Scientist: The target is a VanZ-like domain-containing protein from Bacteroidota, with this sequence: MKYFLPAIVLTLLIAYFSTRGGVSLPVDLMSIDKLEHFFAYFGLAVTFLWGFWKIARLTNRTAWIVFFCCSLYGFGLEIIQYAYFPDRFFELLDIVANICGAFAGLYLFRFFVNKTS

The starting minibinder is: NEIEIEEKEEAKEFLAFLKKALKILKELAQEVIKTVDHNPDLSPEEVEQIKAAAKILISMLEAMLELLDEEEQ

Folding the sequences together gives this model.
Amino acid sequence: MKYFLPAIVLTLLIAYFSTRGGVSLPVDLMSIDKLEHFFAYFGLAVTFLWGFWKIARLTNRTAWIVFFCCSLYGFGLEIIQYAYFPDRFFELLDIVANICGAFAGLYLFRFFVNKTS
Amino acid sequence: NEIEIEEKEEAKEFLAFLKKALKILKELAQEVIKTVDHNPDLSPEEVEQIKAAAKILISMLEAMLELLDEEEQ
Repeated sequence: MKYFLPAIVLTLLIAYFSTRGGVSLPVDLMSIDKLEHFFAYFGLAVTFLWGFWKIARLTNRTAWIVFFCCSLYGFGLEIIQYAYFPDRFFELLDIVANICGAFAGLYLFRFFVNKTS
Repeated sequence: NEIEIEEKEEAKEFLAFLKKALKILKELAQEVIKTVDHNPDLSPEEVEQIKAAAKILISMLEAMLELLDEEEQ
């Protein structure tokens, strides 16, 4: 569990902020919202991959499991937000940003591990 | 067994956490299908879209849970 604590903490933080409701900001929310989605799921994927790497279980199979779990987590949270939080909008671009973030995390972490081996 | 039992136990604990999290998400998606009709802010078309998406999510979660069972051995 110690190698996966960062991933577990981030999973819980994403769930908390995704279900708590929006925060009013004076800035352009569309650009910031997409960046938040991208980097949240990028961080989630990287922290899970790091955990598998530390226990010597990082393979192509486990890397894709992480990607799909992160993507399904984001998809489920978007459905829950739309169904129960009327101030939230179901935006396909949020799902795309989540997936892109998770994939970028997968790709860059695997690239980094391959380069340092 | 040259590698410490700790790594095997860590992997086992983490896979159990993933399965638990995915099971909870599946249960929430099932609850969405059951209750989304009661949201007055949603049109009938939006309700059907959410139900369809939730059903797809449930199917994918079931497949992933099976894959995680295989990874445990």

All structures and outcomes here are computed, and none comes from a measurement.

Could K8E/F14M/L42K weaken the interaction with the target?

Colleague: Unlikely; it is predicted to strengthen it, and this candidate becomes the current lead. In the binder's first helix, E8 forms a salt bridge with target R57, where lysine had no steady partner. The flexible M14 keeps phenylalanine's contacts with target F4, F48 and F52 and adds M1. In the binder's loop, leucine rested on target Y82, whereas K42 hydrogen-bonds to the backbone of Y82, F85 and R88. Backbone carbonyls at a helix end suit a positive side chain, but no single mutation can be credited.

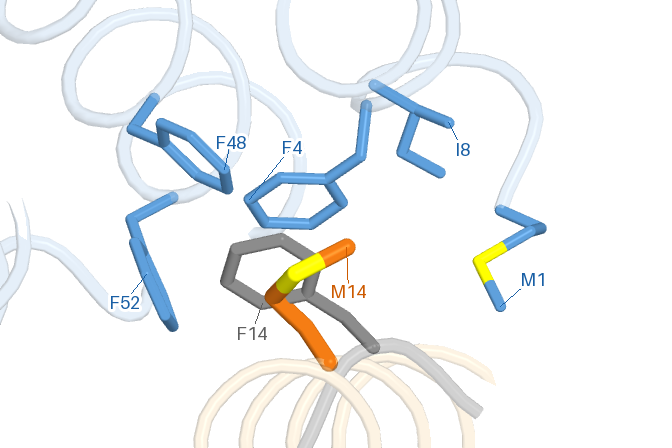
Binder F14M, with the old side chain gray, the new one orange, and target M1, F4, I8, F48 and F52 blue. The close-ups each come from a single predicted structure, whose polar contacts are dashed; the text goes by what most predictions agree on, which may be fewer bonds.

Scientist: Is the A53L variant a weaker or stronger partner for the target?

Colleague: Stronger, the prediction says, so it becomes the current lead. Alanine in the binder's second helix already touches target F75, I79 and F90. Leucine meets the same residues and probably fills the hydrophobic space between them more completely.

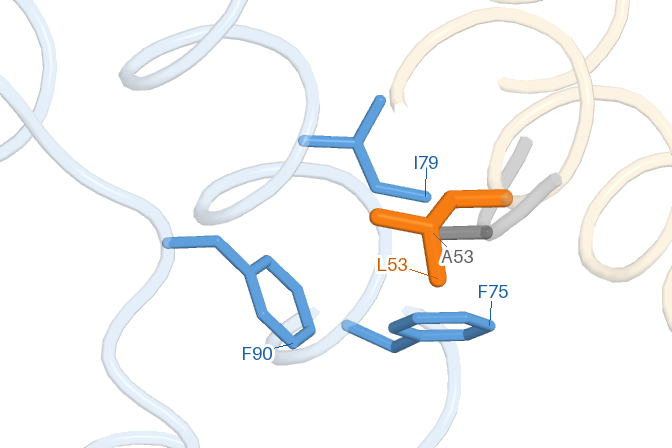
Binder A53L with target F75, I79 and F90.

Scientist: Can E71Q be regarded as beneficial for engagement of the target?

Colleague: No, it is predicted to be detrimental, and is dropped. Near the end of the second helix, E71 makes a salt bridge with target R61 and touches I65. Glutamine still hydrogen-bonds to R61 but loses the I65 contact. Since the two side chains are similar in size, the missing charge is the likely cause.

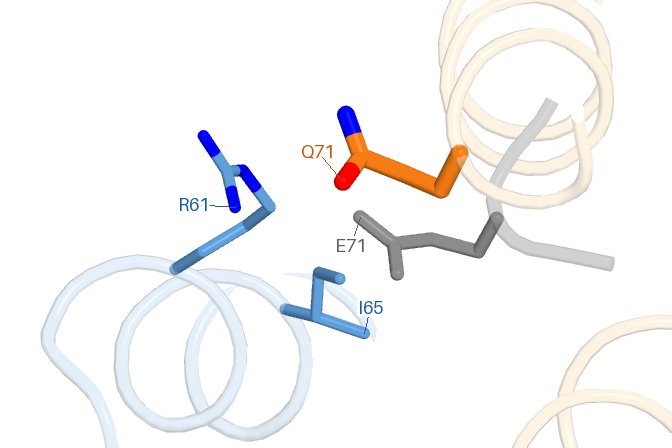
Binder E71Q with target R61 and I65.

Scientist: Characterise the effect of L67Y on binding to the target.

Colleague: Neutral: modelled binding is about the same, so leucine stays. Both side chains lie against target I65 from the second helix. Tyrosine's ring seems to fit, but neither it nor its hydroxyl finds a new partner.

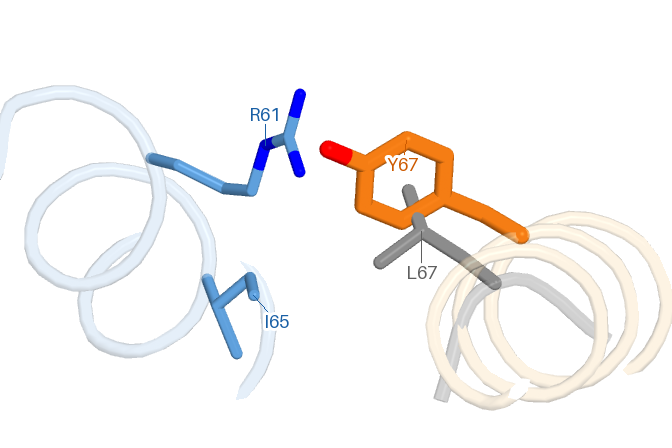
Binder L67Y with target R61 and I65.

Scientist: True or false: F17I would cost the binder some of its binding to the target.

Colleague: False; binding is expected to hold, though without a gain the mutation is not kept. F17, in the first helix, touches target I8 and F48, while isoleucine touches M1 instead. One hydrophobic contact may be standing in for another.

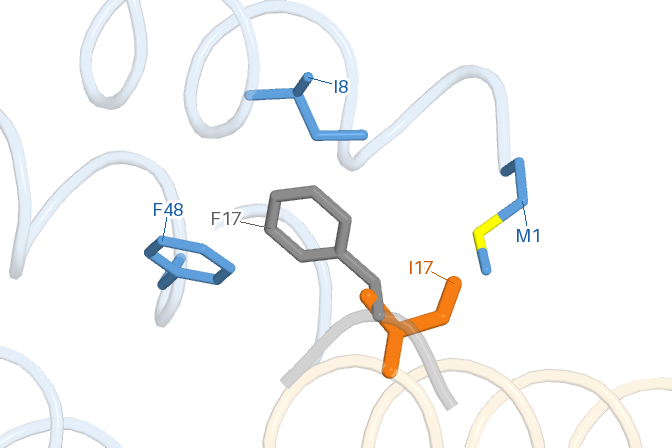
Binder F17I with target M1, I8 and F48.

Scientist: Could L28F/I56R/E71H weaken the interaction?

Colleague: Yes, the prediction is that it does, and the current lead stands. F28 meets target I80 just as leucine did. In the second helix, R56 gives up isoleucine's contact with target F75, and H71 has a hydrogen bond to target R61 in place of the salt bridge. That echoes E71Q, although the other mutations may contribute.

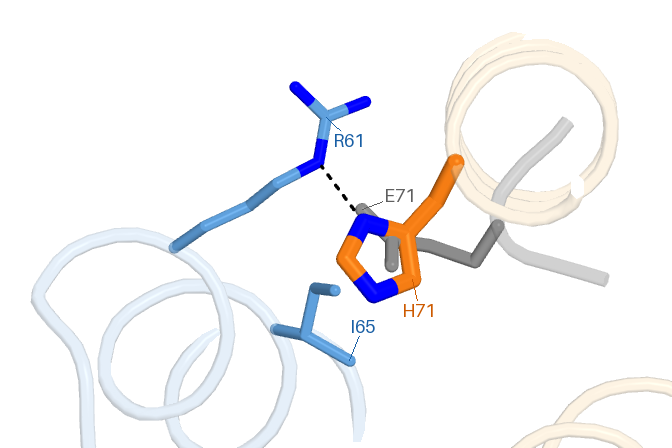
Binder E71H with target R61 and I65.

Scientist: Does K42R/L67I/L68E make a weaker or stronger partner?

Colleague: Weaker, it appears from the prediction, so none is carried forward. R42 preserves lysine's hydrogen bonds to the target backbone. I67 leaves target I65 and only grazes R61, while E68 puts a charge against I65 where leucine had been. Poorer hydrophobic cover of I65 is a plausible explanation, but it is not tested separately.

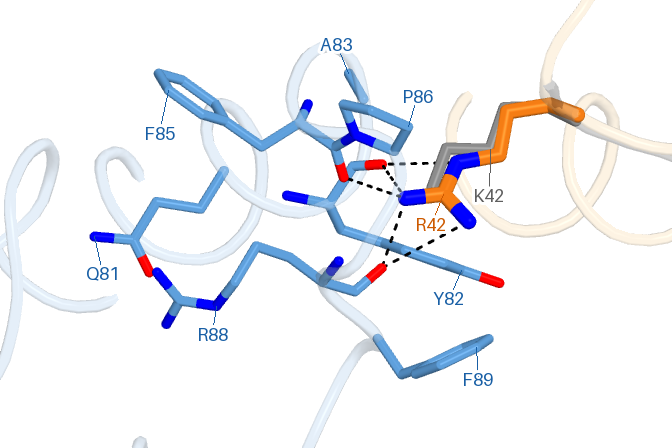
Binder K42R with target Y82, A83, F85, R88 and their neighbours.

Scientist: Would you regard A54P as beneficial?

Colleague: No, it is computed to be detrimental, and alanine stays. Proline makes fuller contact with target I79, which alanine only brushes. But it sits within the second helix and cannot donate a backbone hydrogen bond, so distortion of the helix probably outweighs that contact.

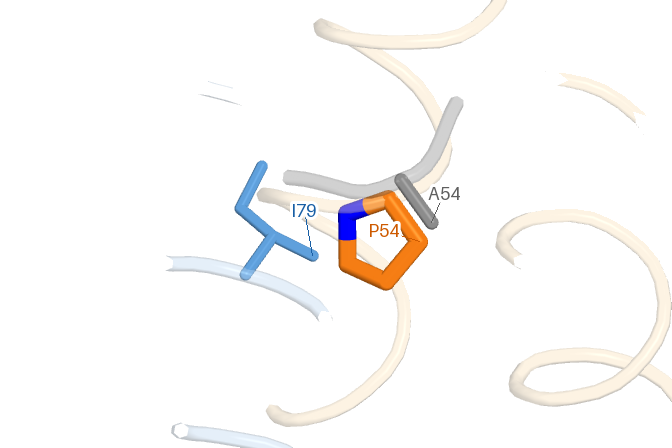
Binder A54P with target I79.

Scientist: How would you characterise the effect of Q49R?

Colleague: Neutral: predicted binding hardly moves, and the current lead is unchanged. Early in the second helix, Q49 both hydrogen-bonds to target Y82 and lies against it. Arginine keeps just the hydrogen bond, and its charge finds no acidic partner on the target.

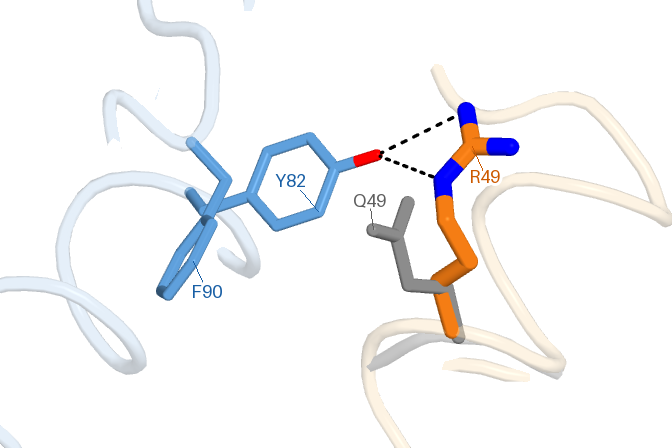
Binder Q49R with target Y82 and F90.

Scientist: True or false: E7D/V36Y/I50K would cost the binder some binding.

Colleague: True, and the predicted loss is large, so the candidate is discarded. In the current lead, E7 touches target I55, V36 skims A83, and I50 sits against Y82 and A83. The variant cannot be placed on the target with confidence, so its contacts are unknown. A charge at 50 or a bulky ring at 36 might disrupt the fit around A83, but that is conjecture.

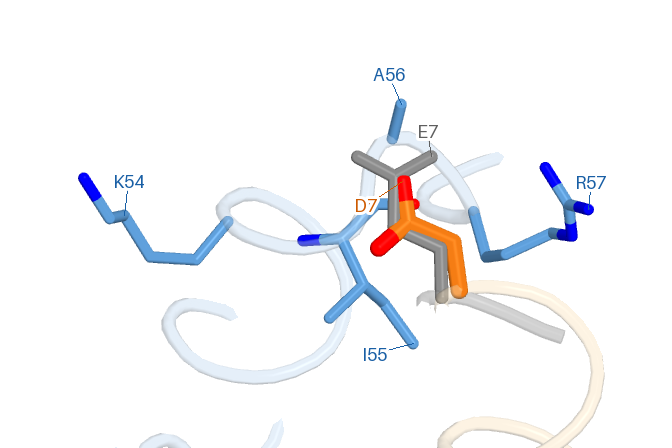
Binder E7D with target K54, I55, A56 and R57.

Scientist: Could E10M/E46A/L61F weaken the interaction?

Colleague: Yes, it is expected to weaken it greatly, and is set aside. E10, in the first helix, hydrogen-bonds to the backbone of target M1 and K2. Methionine's side chain cannot do that, though it still touches target Y3 and I55. In the second helix, A46 loses most of glutamate's contact with target Y82, and F61 meets target L72 as leucine did. Two separate patches are eroded, and their shares of the loss are unknown.

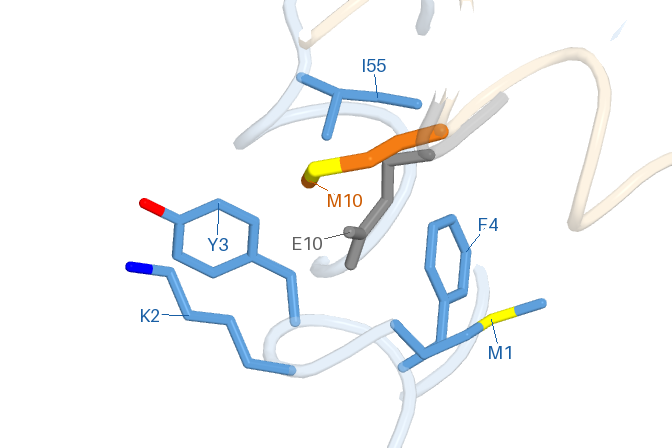
Binder E10M with target M1, K2, Y3, F4 and I55.

Scientist: Is the V32D variant a weaker or stronger partner?

Colleague: Weaker, by the prediction, so valine stays. Late in the first helix, V32 nestles against target A83 and Y84. Aspartate makes only glancing contact with target I79, I80 and A83, and the hydrogen bond from binder T35 to target Y84 disappears. A charge is probably unwelcome on this nonpolar surface.

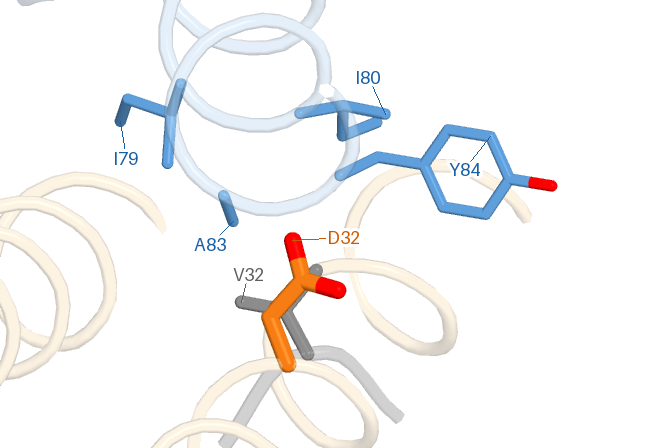
Binder V32D with target I79, I80, A83 and Y84.

Scientist: Can L18M/E46L/E71R be regarded as beneficial?

Colleague: No, it is modelled as detrimental and is not kept. In the first helix, M18 extends leucine's contact with target F48 to F52, V66 and C69. However, L46 scarcely reaches target Y82, and R71, despite a hydrogen bond to target T62, puts a positive charge beside R61 where the salt bridge was. Repulsion is a likely contributor, and any benefit from M18 would be masked.

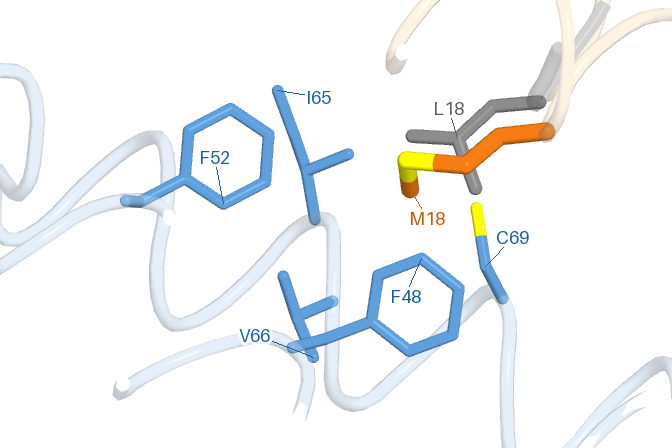
Binder L18M with target F48, F52, I65, V66 and C69.

Scientist: Characterise the effect of L28S.

Colleague: Neutral: computed binding is essentially unaltered, and leucine remains. Serine still touches target I80 from the first helix despite being small and polar. This position therefore seems to depend little on hydrophobic bulk.

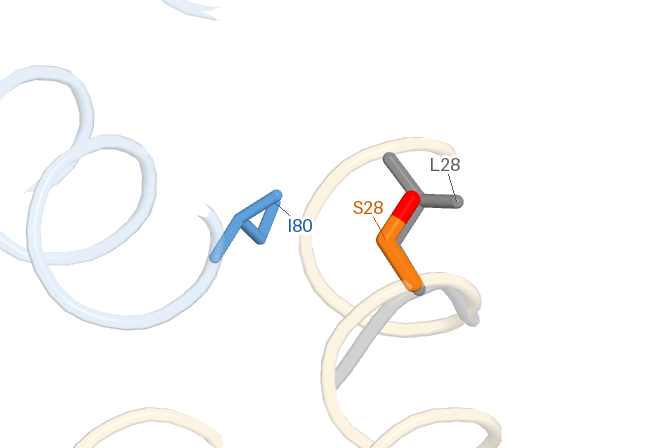
Binder L28S with target I80.

Scientist: True or false: A21T would cost the binder some binding.

Colleague: False; it is predicted to gain binding, and becomes the current lead. Midway along the first helix, alanine has no lasting target contact, whereas threonine reaches target Y73. Binder F17 also picks up target T11, though a few contacts elsewhere lapse. The slightly larger side chain probably closes a gap beside the tyrosine.

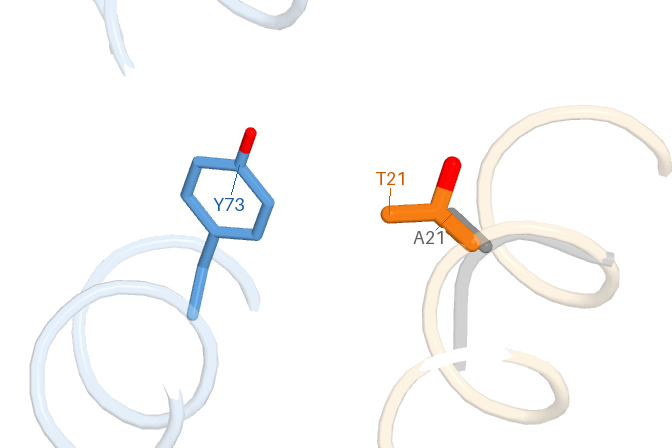
Binder A21T with target Y73.

Scientist: Could V32I weaken the interaction?

Colleague: Unlikely; predicted binding stays similar, and the mutation is not adopted. Isoleucine retains valine's contacts with target A83 and Y84 and adds I80. There seems to be room for the extra carbon, but little reward for it.

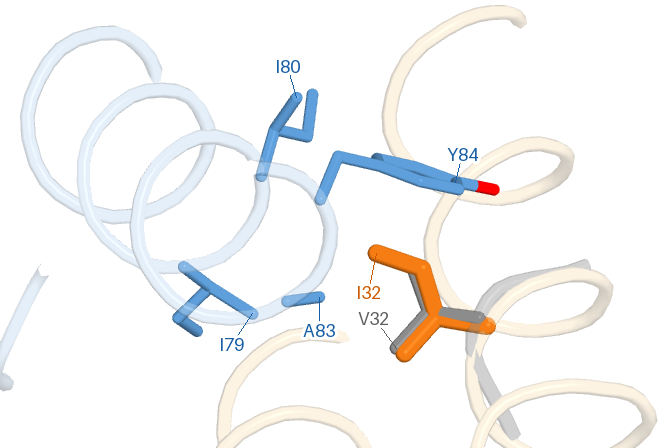
Binder V32I with target I79, I80, A83 and Y84.

Scientist: Is E7D/L53R/L68F a weaker or stronger partner?

Colleague: Much weaker, according to the prediction, so the current lead stands. E7 now has a salt bridge to target R57, which the shorter aspartate loses. R53 gives up target F75 and brings a charge to I79 and F90, the hydrophobic patch where leucine helped. F68 makes firmer contact with target I65 and C69 than leucine did. I suspect R53 and D7, but neither is isolated.

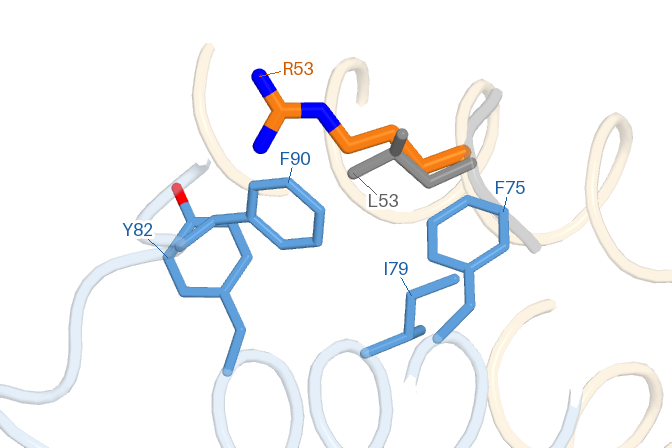
Binder L53R with target F75, I79, Y82 and F90.

Scientist: Can V32T/D41S/L57I be regarded as beneficial?

Colleague: No, it is predicted to be inconsequential, and is left out. T32 loses target A83 but hydrogen-bonds to Y84. In the loop, S41 touches target P86 as aspartate did. I57, in the second helix, keeps target F75 and I79 and trades G76 for L72. These uncharged replacements may each be tolerated, or their effects may cancel.

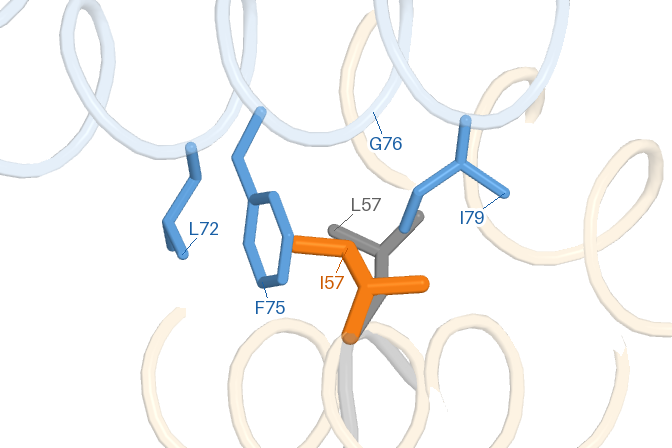
Binder L57I with target L72, F75, G76 and I79.

Scientist: Characterise the effect of E7G.

Colleague: Unfavourable: modelled binding suffers, so glutamate stays. Glycine loses the salt bridge to target R57 and most of the contact with I55. It may also loosen the start of the first helix.

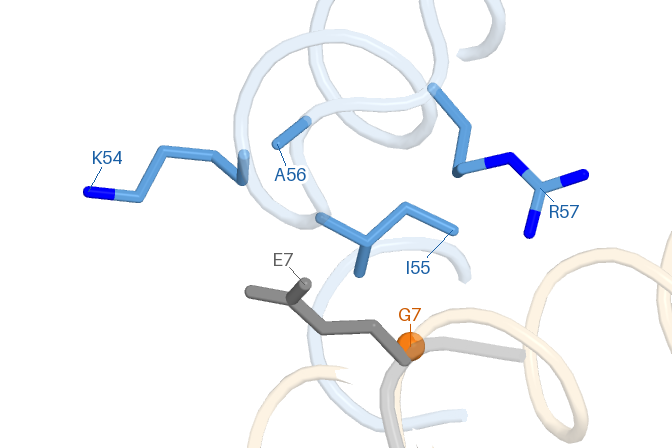
Binder E7G with target K54, I55, A56 and R57.

Scientist: Which design comes out best overall?

Colleague: The one carrying K8E/F14M/A21T/L42K/A53L. It has a confidently modelled interface and is predicted to bind far better than the starting design. Its sequence is: NEIEIEEEEEAKEMLAFLKKTLKILKELAQEVIKTVDHNPDKSPEEVEQIKALAKILISMLEAMLELLDEEEQ

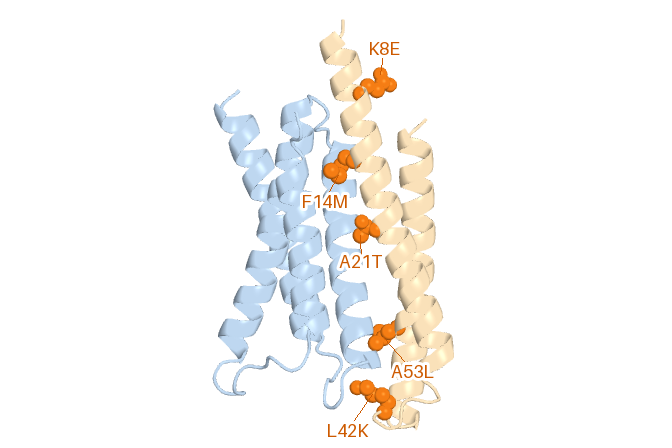
The final complex, with the target pale blue, the binder pale orange, and side chains that differ from the start as orange spheres.

Scientist: What does this target want from a binder?

Colleague: The predictions favour a hydrophobic face on both helices, with polar anchors at its edges. Binder M14, F17 and L18 cover the patch around target F48, while I50, L53, L57, M60, L61 and M64 follow the target helix from A83 back to C69. The clearest single gains come from modestly enlarging alanines: leucine at 53 against target F75, I79 and F90, and threonine at 21 against target Y73. Position 32 suits an uncharged, branched side chain.

At the edges, the predictions favour glutamate at binder positions 7 and 71, facing target R57 and R61. They are also consistent with keeping E10 by the target's N-terminal backbone, K42 by the backbone of target Y82, F85 and R88, and E46 against Y82, though those positions change only in combinations. Binder positions 17, 28, 49 and 67 tolerate the single swaps tried.

The predictions argue against glycine at 7, aspartate at 32, proline at 54 and removing the negative charge at 71. Less certainly, they also disfavour positive charges at 50, 53 and 56, on the hydrophobic face.